# Designing a minibinder for a bacterial NTF2 family protein

The target is a bacterial protein of the nuclear transport factor 2 (NTF2) family, or possibly one domain of it. Its site combines two helical stretches with nearby loops.

Target sequence: MISRKAGDRFAREWEASWNSHDIDRIIGHYAEDVVLVSPIAGELLGDPEVRGIEPVRQYFTKGLQAYPDLRFEVLDVLCGVDSIVLHYVNQNGTRASEFMQLDPEGKVVRMVAHYSDTERGV

Starting minibinder, 87 residues: MRERIRIFEVEKPDGTKLVLPLRELPDGRIRLAFFRKTGGRLELIHASTEPLSFLNLVRAFRGDNAVEVDADLTPEQRRLIDEALFR

Predicted starting complex, target first:
Amino acid sequence: MISRKAGDRFAREWEASWNSHDIDRIIGHYAEDVVLVSPIAGELLGDPEVRGIEPVRQYFTKGLQAYPDLRFEVLDVLCGVDSIVLHYVNQNGTRASEFMQLDPEGKVVRMVAHYSDTERGV
Amino acid sequence: MRERIRIFEVEKPDGTKLVLPLRELPDGRIRLAFFRKTGGRLELIHASTEPLSFLNLVRAFRGDNAVEVDADLTPEQRRLIDEALFR
């Protein structure tokens, strides 16, 4: 089971990495075989799944390019057996929740994104 | 109506062709659709069900990978694209 302390630590570093806009710091939270599932990817790419660390890196890089003012604030962290849910808000007030399954090294192997407003996306 | 639709094509590494209509709305929002193209036939994979606000993200993704095409649409292709974008 993921402790509350471990979940909070992950969430703080995840938030800081995204708000730094440093793609290498961001991608460091993700496993080589990561799968991202997102309704935004479905709309953008015609496929809601982005598979593998390099496709995910490119996907995130394009997001940072499109939104140079992108910022997240984590509002809550919910801890499971080998997963967490991050609930956060972006700079435009869109809320999101992300289920994140972690491997034994604490890296995200599967991420499923949910948005309060898929029309606005990020 | 039709003056706001732009059509892009992407060829995937496996040879699959996708046809990607984009409709820009007067308020700056967009509608998207994805079709698989086999010969002259279009098969719908996905279409937006609501207007979307992330045109800048679409441009970022398509600017490197998609080629805008001038398509002579058959009546059936036009009908399918219109159904996807004008719902």
């Amino acid at each position: 089971m993921i402790s509350r302390k471990a979940g909070d630590r992950f969430a703080r570093e995840w938030e800081a990495s995204w708000n730094s806009h440093d793609i290498d710091r961001i991608i460091g939270h993700y496993a080589e075989d990561v799968v991202l599932v997102s309704p935004i990817a479905g709309e953008l790419l015609g496929d809601p799944e982005v598979r593998g660390i390099e496709p995910v890196r490119q996907y995130f890089t394009k997001g940072l390019q499109a939104y140079p003012d992108l910022r997240f604030e984590v509002l809550d962290v919910l801890c499971g057996v080998d997963s967490i849910v991050l609930h956060y808000v972006n700079q435009n007030g869109t809320r999101a929740s992300e289920f994140m399954q972690l491997d034994p090294e604490g890296k995200v192997v599967r991420m499923v994104a949910h948005y309060s407003d898929t029309e606005r996306g990020v | 109506m039709r003056e706001r639709i732009r059509i892009f094509e992407v060829e995937k590494p496996d040879g699959t062709k996708l046809v990607l209509p984009l409709r820009e709305l007067p308020d700056g929002r967009i509608r998207l659709a994805f079709f698989r193209k086999t010969g002259g036939r279009l098969e719908l994979i996905h279409a937006s069900t609501e207007p979307l606000s992330f045109l800048n993200l679409v441009r970022a993704f398509r600017g490197d990978n998609a080629v805008e095409v001038d398509a002579d649409l058959t009546p059936e292709q036009r009908r399918l694209i219109d159904e996807a974008l004008f719902r």

One target stretch carries acidic Glu43 beside hydrophobic Leu44 and Leu45. The other offers Tyr59, Lys62 and Ala66, followed by Tyr67, while the target's tail contributes Glu119.

All structures and binding effects here are model predictions, and experiments might disagree. Each candidate carries mutations in the binder and is compared with the reference, the best design so far.

## The binder's strands and first helix

Problem: Binder Phe34, in strand 3, rests on target Leu44, Leu45 and Gly46, while binder Glu50, in strand 4, lies against target Glu119. Could mutating phenylalanine 34 to leucine and glutamate 50 to arginine boost binding?

Solution: Yes, it likely does, and this candidate becomes the reference. The binder shifts, leaving Leu34 only grazing the target, while Arg50 forms a salt bridge with target Glu43 and touches Thr118. Trading charge repulsion for attraction plausibly helps, though either mutation could contribute.

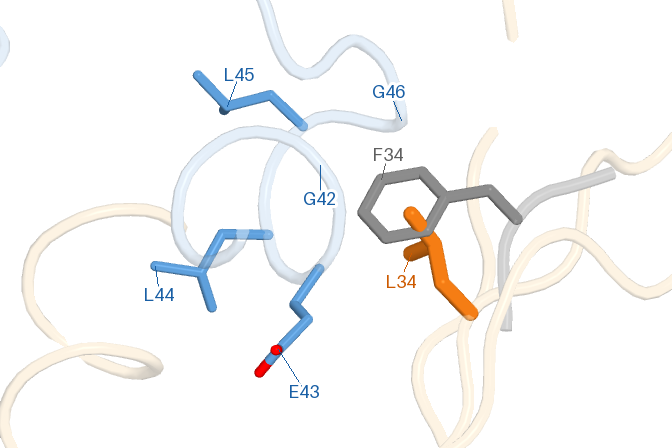
Phenylalanine 34 to leucine beside target Leu44, Leu45 and Gly46, with the old side chain gray, the new one orange and target residues blue. In every panel, a dashed line is a polar contact in that particular model; only those that persist from model to model count as bonds in the text.

Problem: Binder Lys12, in strand 1, hydrogen-bonds to the backbone of target Leu45, and Phe54, in helix 1, covers target Ile40 and Leu44. How do lysine 12 to methionine and phenylalanine 54 to leucine affect the bound state?

Solution: It is predicted to be destabilised, so the reference stays. Met12 has no lasting contact, and Leu54 keeps only Ile40. Both the lost bond and the reduced hydrophobic cover may matter.

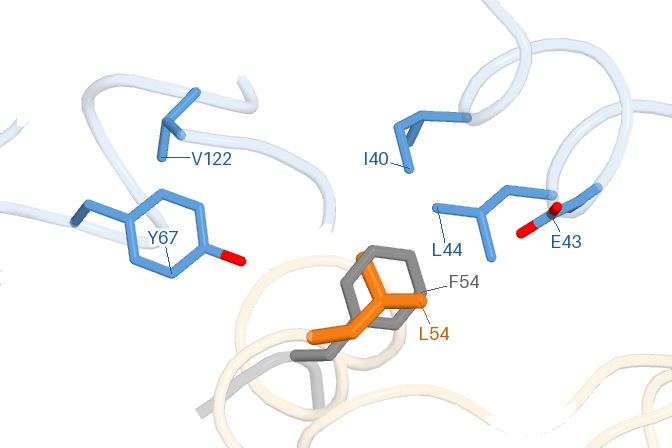
Phenylalanine 54 to leucine near target Ile40 and Leu44.

Problem: Binder Arg50 pairs with target Glu43, and Phe54 lies on target Ile40 and Leu44. After arginine 50 to glutamate and phenylalanine 54 to threonine, does the binder hold more or less tightly?

Solution: Far less tightly, the prediction suggests, and both mutations are dropped. No reliable bound structure emerges. Glutamate probably repels Glu43, and small, polar threonine would cover the hydrophobic patch poorly.

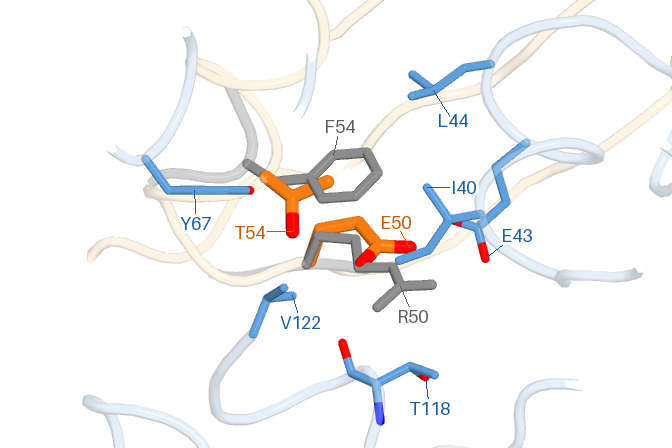
Arginine 50 to glutamate and phenylalanine 54 to threonine, overlaid on the reference pose near target Ile40, Glu43 and Leu44.

Problem: Binder Phe61, in helix 1, nestles among target Leu44, Leu45, Tyr59 and Lys62. Do phenylalanine 61 to methionine and arginine 50 to isoleucine, at Glu43's salt-bridge partner, favour or disfavour binding?

Solution: They strongly disfavour predicted binding and are discarded. The binder cannot be placed with confidence. Isoleucine cannot form the salt bridge, and flexible methionine may fit less snugly than a flat ring.

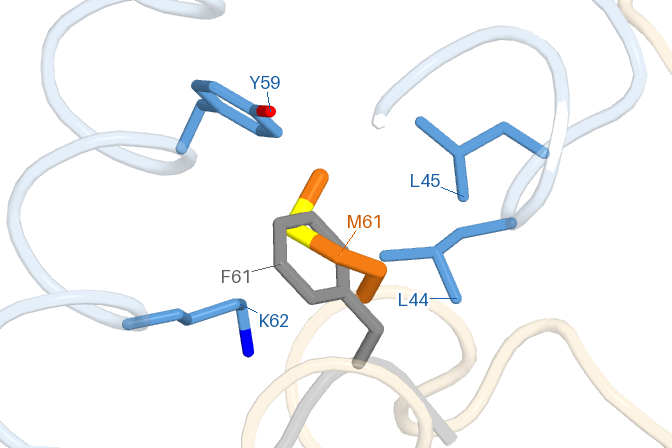
Phenylalanine 61 to methionine among target Leu44, Leu45, Tyr59 and Lys62.

## Around target Leu45 and Lys62

Problem: Binder Ile45, in strand 4, touches target Gly46, and Phe61 sits between the target's helical stretches. Could isoleucine 45 to threonine with phenylalanine 61 to tyrosine strengthen binding?

Solution: No, binding likely weakens, and the reference stands. Thr45 loses steady contact, while Tyr61 keeps the ring's neighbours and hydrogen-bonds to target Tyr59's backbone. Added polarity at either position may cost more than that bond repays.

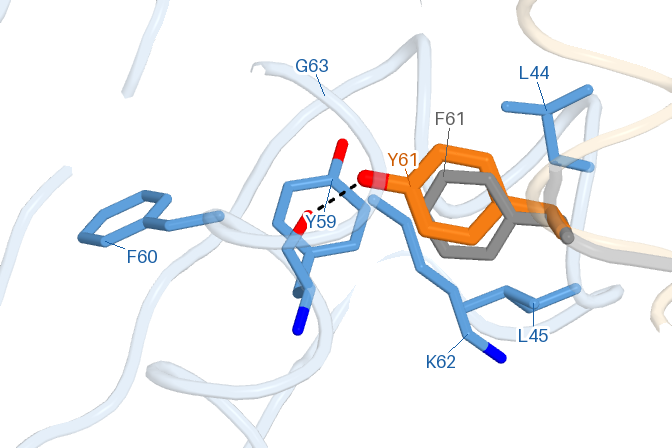
Phenylalanine 61 to tyrosine among target Leu44, Leu45, Tyr59 and Lys62.

Problem: Binder Ser48, in strand 4, hydrogen-bonds to target Glu43, and Phe61's contacts include target Tyr59. What do serine 48 to threonine and phenylalanine 61 to leucine do to the bound state?

Solution: The modelled complex is destabilised, so neither is kept. Thr48 merely brushes Glu43, and Leu61 no longer reaches Tyr59. Either loss could be responsible.

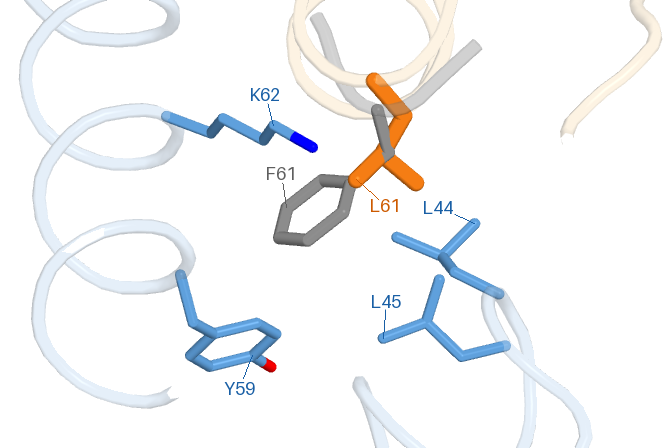
Phenylalanine 61 to leucine near target Leu44, Leu45, Tyr59 and Lys62.

Problem: Binder Arg29, in strand 3, grazes target Glu119, and Ala60, in helix 1, rests against target Lys62. After arginine 29 to asparagine and alanine 60 to aspartate, is binding tighter or looser?

Solution: Looser, by prediction, and the reference is unchanged. The binder shifts, Asn29 has no steady partner, and Asp60 hardly meets Lys62 despite their opposite charges. Making the binder more negative may suit this partly acidic site poorly.

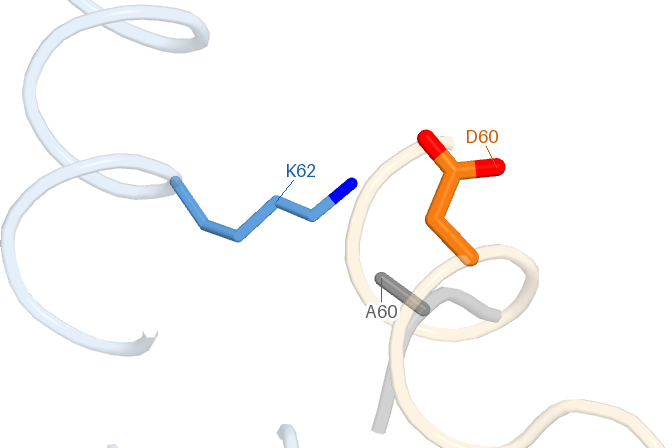
Alanine 60 to aspartate beside target Lys62, with the old binder overlaid on the new pose.

Problem: Binder Arg50 contacts target Glu43 and Thr118, and Phe61 adjoins target Leu44 and Leu45. Do arginine 50 to alanine and phenylalanine 61 to methionine favour binding?

Solution: They heavily disfavour computed binding and are set aside. No trustworthy pose is found. The missing salt bridge is a plausible cause, but Met61 accompanies both Ala50 and the earlier Ile50, so their effects cannot be separated.

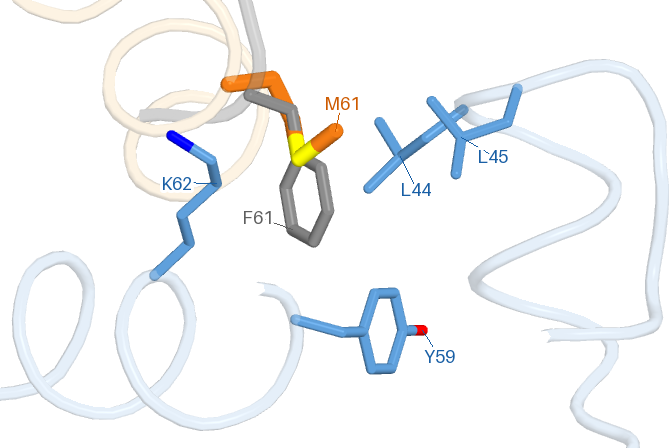
Phenylalanine 61 to methionine, with target Leu44, Leu45, Tyr59 and Lys62 drawn.

## Around target Ala66 and Tyr67

Problem: Binder Leu20, in strand 2, skims target Glu43 and Leu44, and Ser53, in helix 1, skims target Tyr67. Could leucine 20 to methionine and serine 53 to asparagine boost binding?

Solution: Yes, binding is expected to improve, and this is the new reference. Met20 settles on Leu44, and Asn53 lies against Tyr67, with a hydrogen bond through its own backbone. Binder Ala60 gains a backbone bond to target Lys62. The longer side chains probably close small gaps.

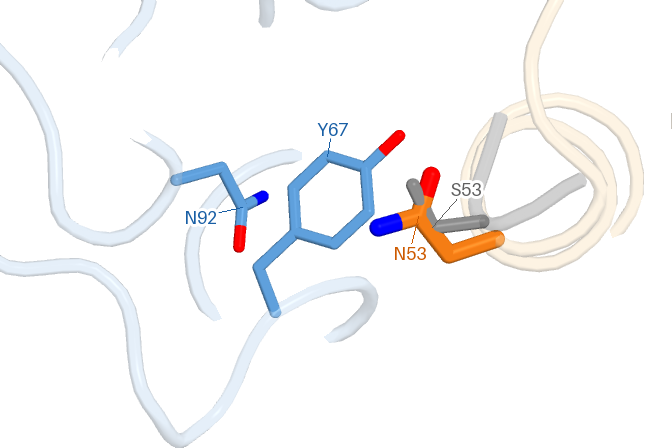
Serine 53 to asparagine near target Tyr67 and Asn92.

Problem: Binder Arg50 pairs with target Glu43, and Asn53 meets target Tyr67. How do arginine 50 to glutamate and asparagine 53 to serine affect the complex?

Solution: It is greatly destabilised in the model, and the reference stays. No convincing pose remains. Ser53 is tolerated alongside Arg50 in the previous reference, so suspicion falls on Glu50, although the starting design accommodates it in a different pose.

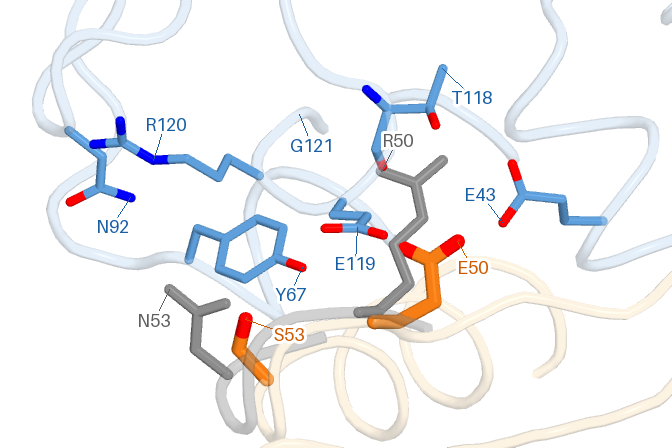
Arginine 50 to glutamate and asparagine 53 to serine, overlaid on the reference pose near target Glu43, Tyr67 and Glu119.

Problem: Binder Lys12 now just brushes target Leu45, while Ala60 touches and hydrogen-bonds to target Lys62. After lysine 12 to methionine and alanine 60 to proline, does the binder hold more or less tightly?

Solution: Much less tightly, the model suggests, so both are dropped. The bound arrangement becomes uncertain. Proline lacks the amide hydrogen a helix needs and may distort helix 1, though Met12 could share the blame.

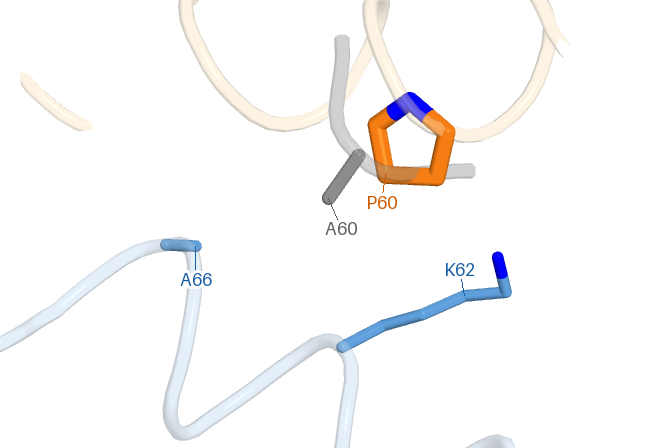
Alanine 60 to proline, overlaid on the reference pose near target Lys62 and Ala66.

Problem: Binder Asn56, in helix 1, hydrogen-bonds to target Ala66's backbone, while Leu80, in helix 2, has no regular target contact. Do asparagine 56 to lysine and leucine 80 to arginine favour or disfavour binding?

Solution: Neither; predicted binding is about level, and the reference is retained. Lys56 leans on target Tyr67, binder Ala60 picks up Ala66, and Arg80 stays uninvolved. The new packing may offset the lost bond.

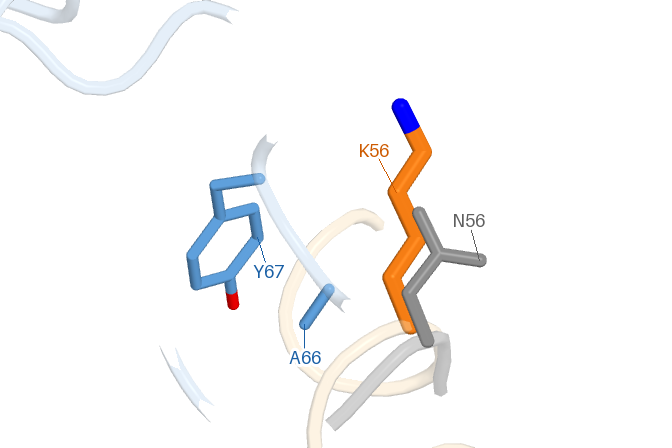
Asparagine 56 to lysine beside target Ala66 and Tyr67.

Problem: Binder Ile45 touches target Gly46, and Asn53 lies against target Tyr67. Could isoleucine 45 to leucine and asparagine 53 to aspartate tighten binding?

Solution: No, it likely weakens sharply, and the candidate is discarded. No dependable pose appears. Leucine is a conservative replacement, so the likelier cause is aspartate's negative charge in the neighbourhood of target Glu43.

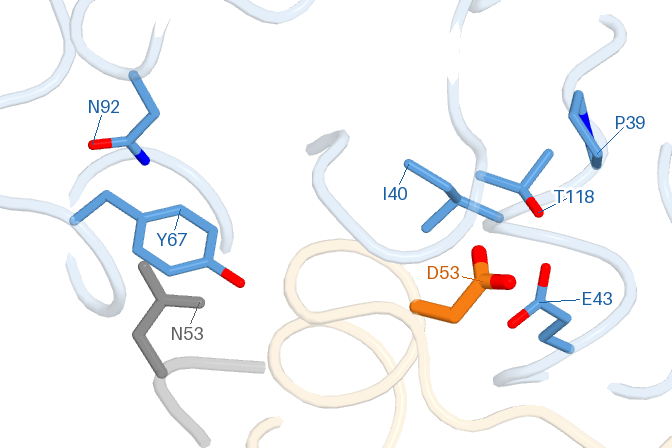
Asparagine 53 to aspartate, overlaid on the reference pose near target Glu43, Tyr67 and Asn92.

## Along target Glu43 to Gly46

Problem: Binder Leu18, in strand 2, rests on target Leu45, and Val58, in helix 1, grazes target Leu44. How do leucine 18 to phenylalanine and valine 58 to tyrosine affect the bound state?

Solution: It is essentially unaltered in the prediction, so the reference stays. Both rings make only glancing contact. Binder Leu34 gains packing on Leu45, while Asn53 and Arg62 each lose an interaction, so the changes may cancel.

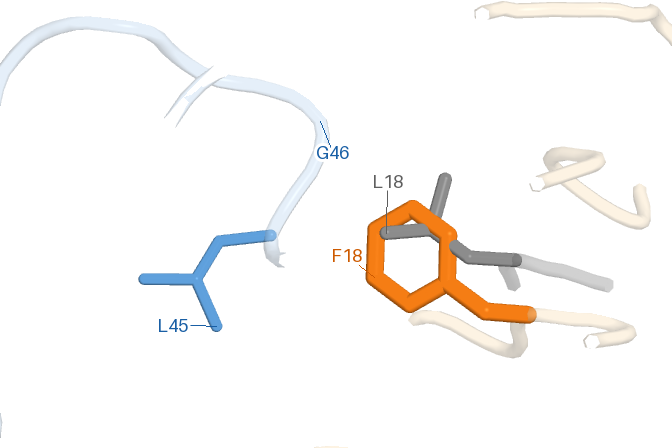
Leucine 18 to phenylalanine beside target Leu45 and Gly46.

Problem: Binder Met20 lies on target Leu44, and Arg50 pairs with target Glu43. After methionine 20 to tyrosine and arginine 50 to tryptophan, is binding stronger or weaker?

Solution: Far weaker, as computed, and neither is kept. Tyr20 hydrogen-bonds to Leu44's backbone, while binder Arg62 loses its bond there. Trp50 touches target Ile40, Glu43 and Thr118 and hydrogen-bonds to Glu43, but a neutral ring probably cannot replace the salt bridge.

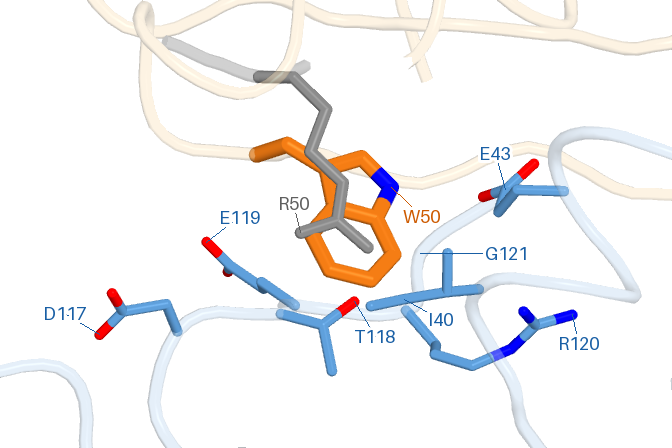
Arginine 50 to tryptophan among target Ile40, Glu43 and Thr118.

Problem: Binder Ile45 contacts target Gly46, and binder Arg62, in helix 1, hydrogen-bonds to target Leu44's backbone. Do isoleucine 45 to leucine and arginine 62 to tyrosine favour or disfavour binding?

Solution: They favour predicted binding, and both are kept. Tyr62 preserves the backbone bond, while binder Leu45 only skims Gly46. Binder Lys12 regains its bond to target Leu45 and Pro51 meets target Gly121, though Ser48 releases Glu43. A stiffer side chain at 62 may help, but the credit cannot be divided.

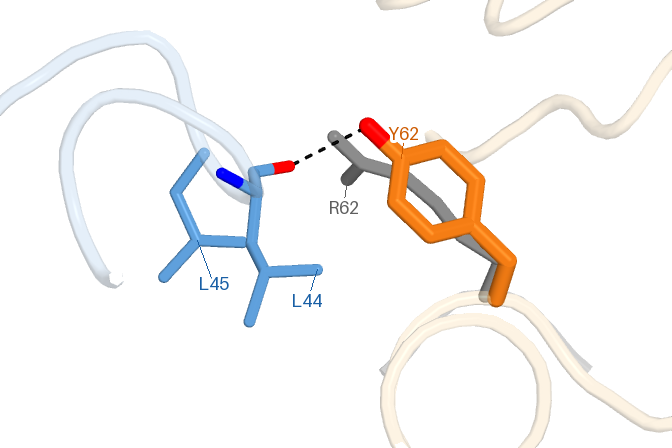
Arginine 62 to tyrosine beside target Leu44 and Leu45.

## The whole interface

This last candidate is the best overall, with a confidently modelled interface and far better predicted binding than the start. Its new residues are Met20, Leu34, Leu45, Arg50, Asn53 and Tyr62.

Final sequence: MRERIRIFEVEKPDGTKLVMPLRELPDGRIRLALFRKTGGRLELLHASTRPLNFLNLVRAFYGDNAVEVDADLTPEQRRLIDEALFR

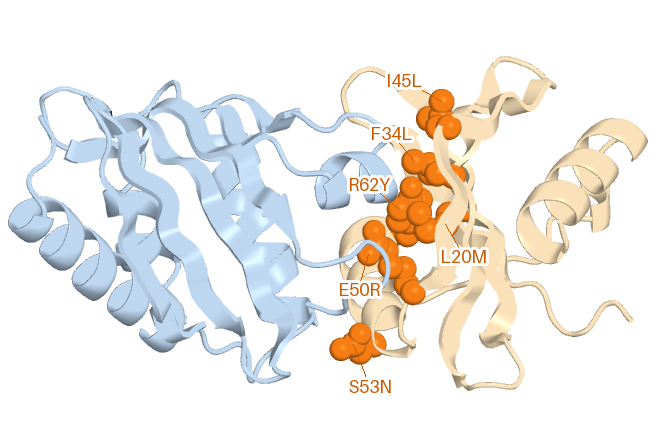
The final complex, with the target pale blue, the binder pale orange and side chains that differ from the start as orange spheres.

Because mutations come in pairs, preferences at single positions are inferences. The predictions favour a hydrophobic core on binder helix 1: Phe54 over target Ile40 and Leu44, Leu57 between Leu44, Ala66 and Tyr67, and Phe61 among Leu44, Leu45, Tyr59 and Lys62.

Around that core, they favour positive charge facing the target's acids, with binder Arg50 at Glu43 and Arg29 at Glu119. They also favour neutral Asn53 against target Tyr67, small Ala60 against target Lys62, and hydrogen-bond donors at binder positions 12 and 62 for the backbone of target Leu45 and Leu44. Binder positions 18, 56, 58 and 80 appear more forgiving.

They argue against replacing binder Arg50, Phe54 or Phe61, putting aspartate at 53 or 60, and placing proline at 60 within the binding helix.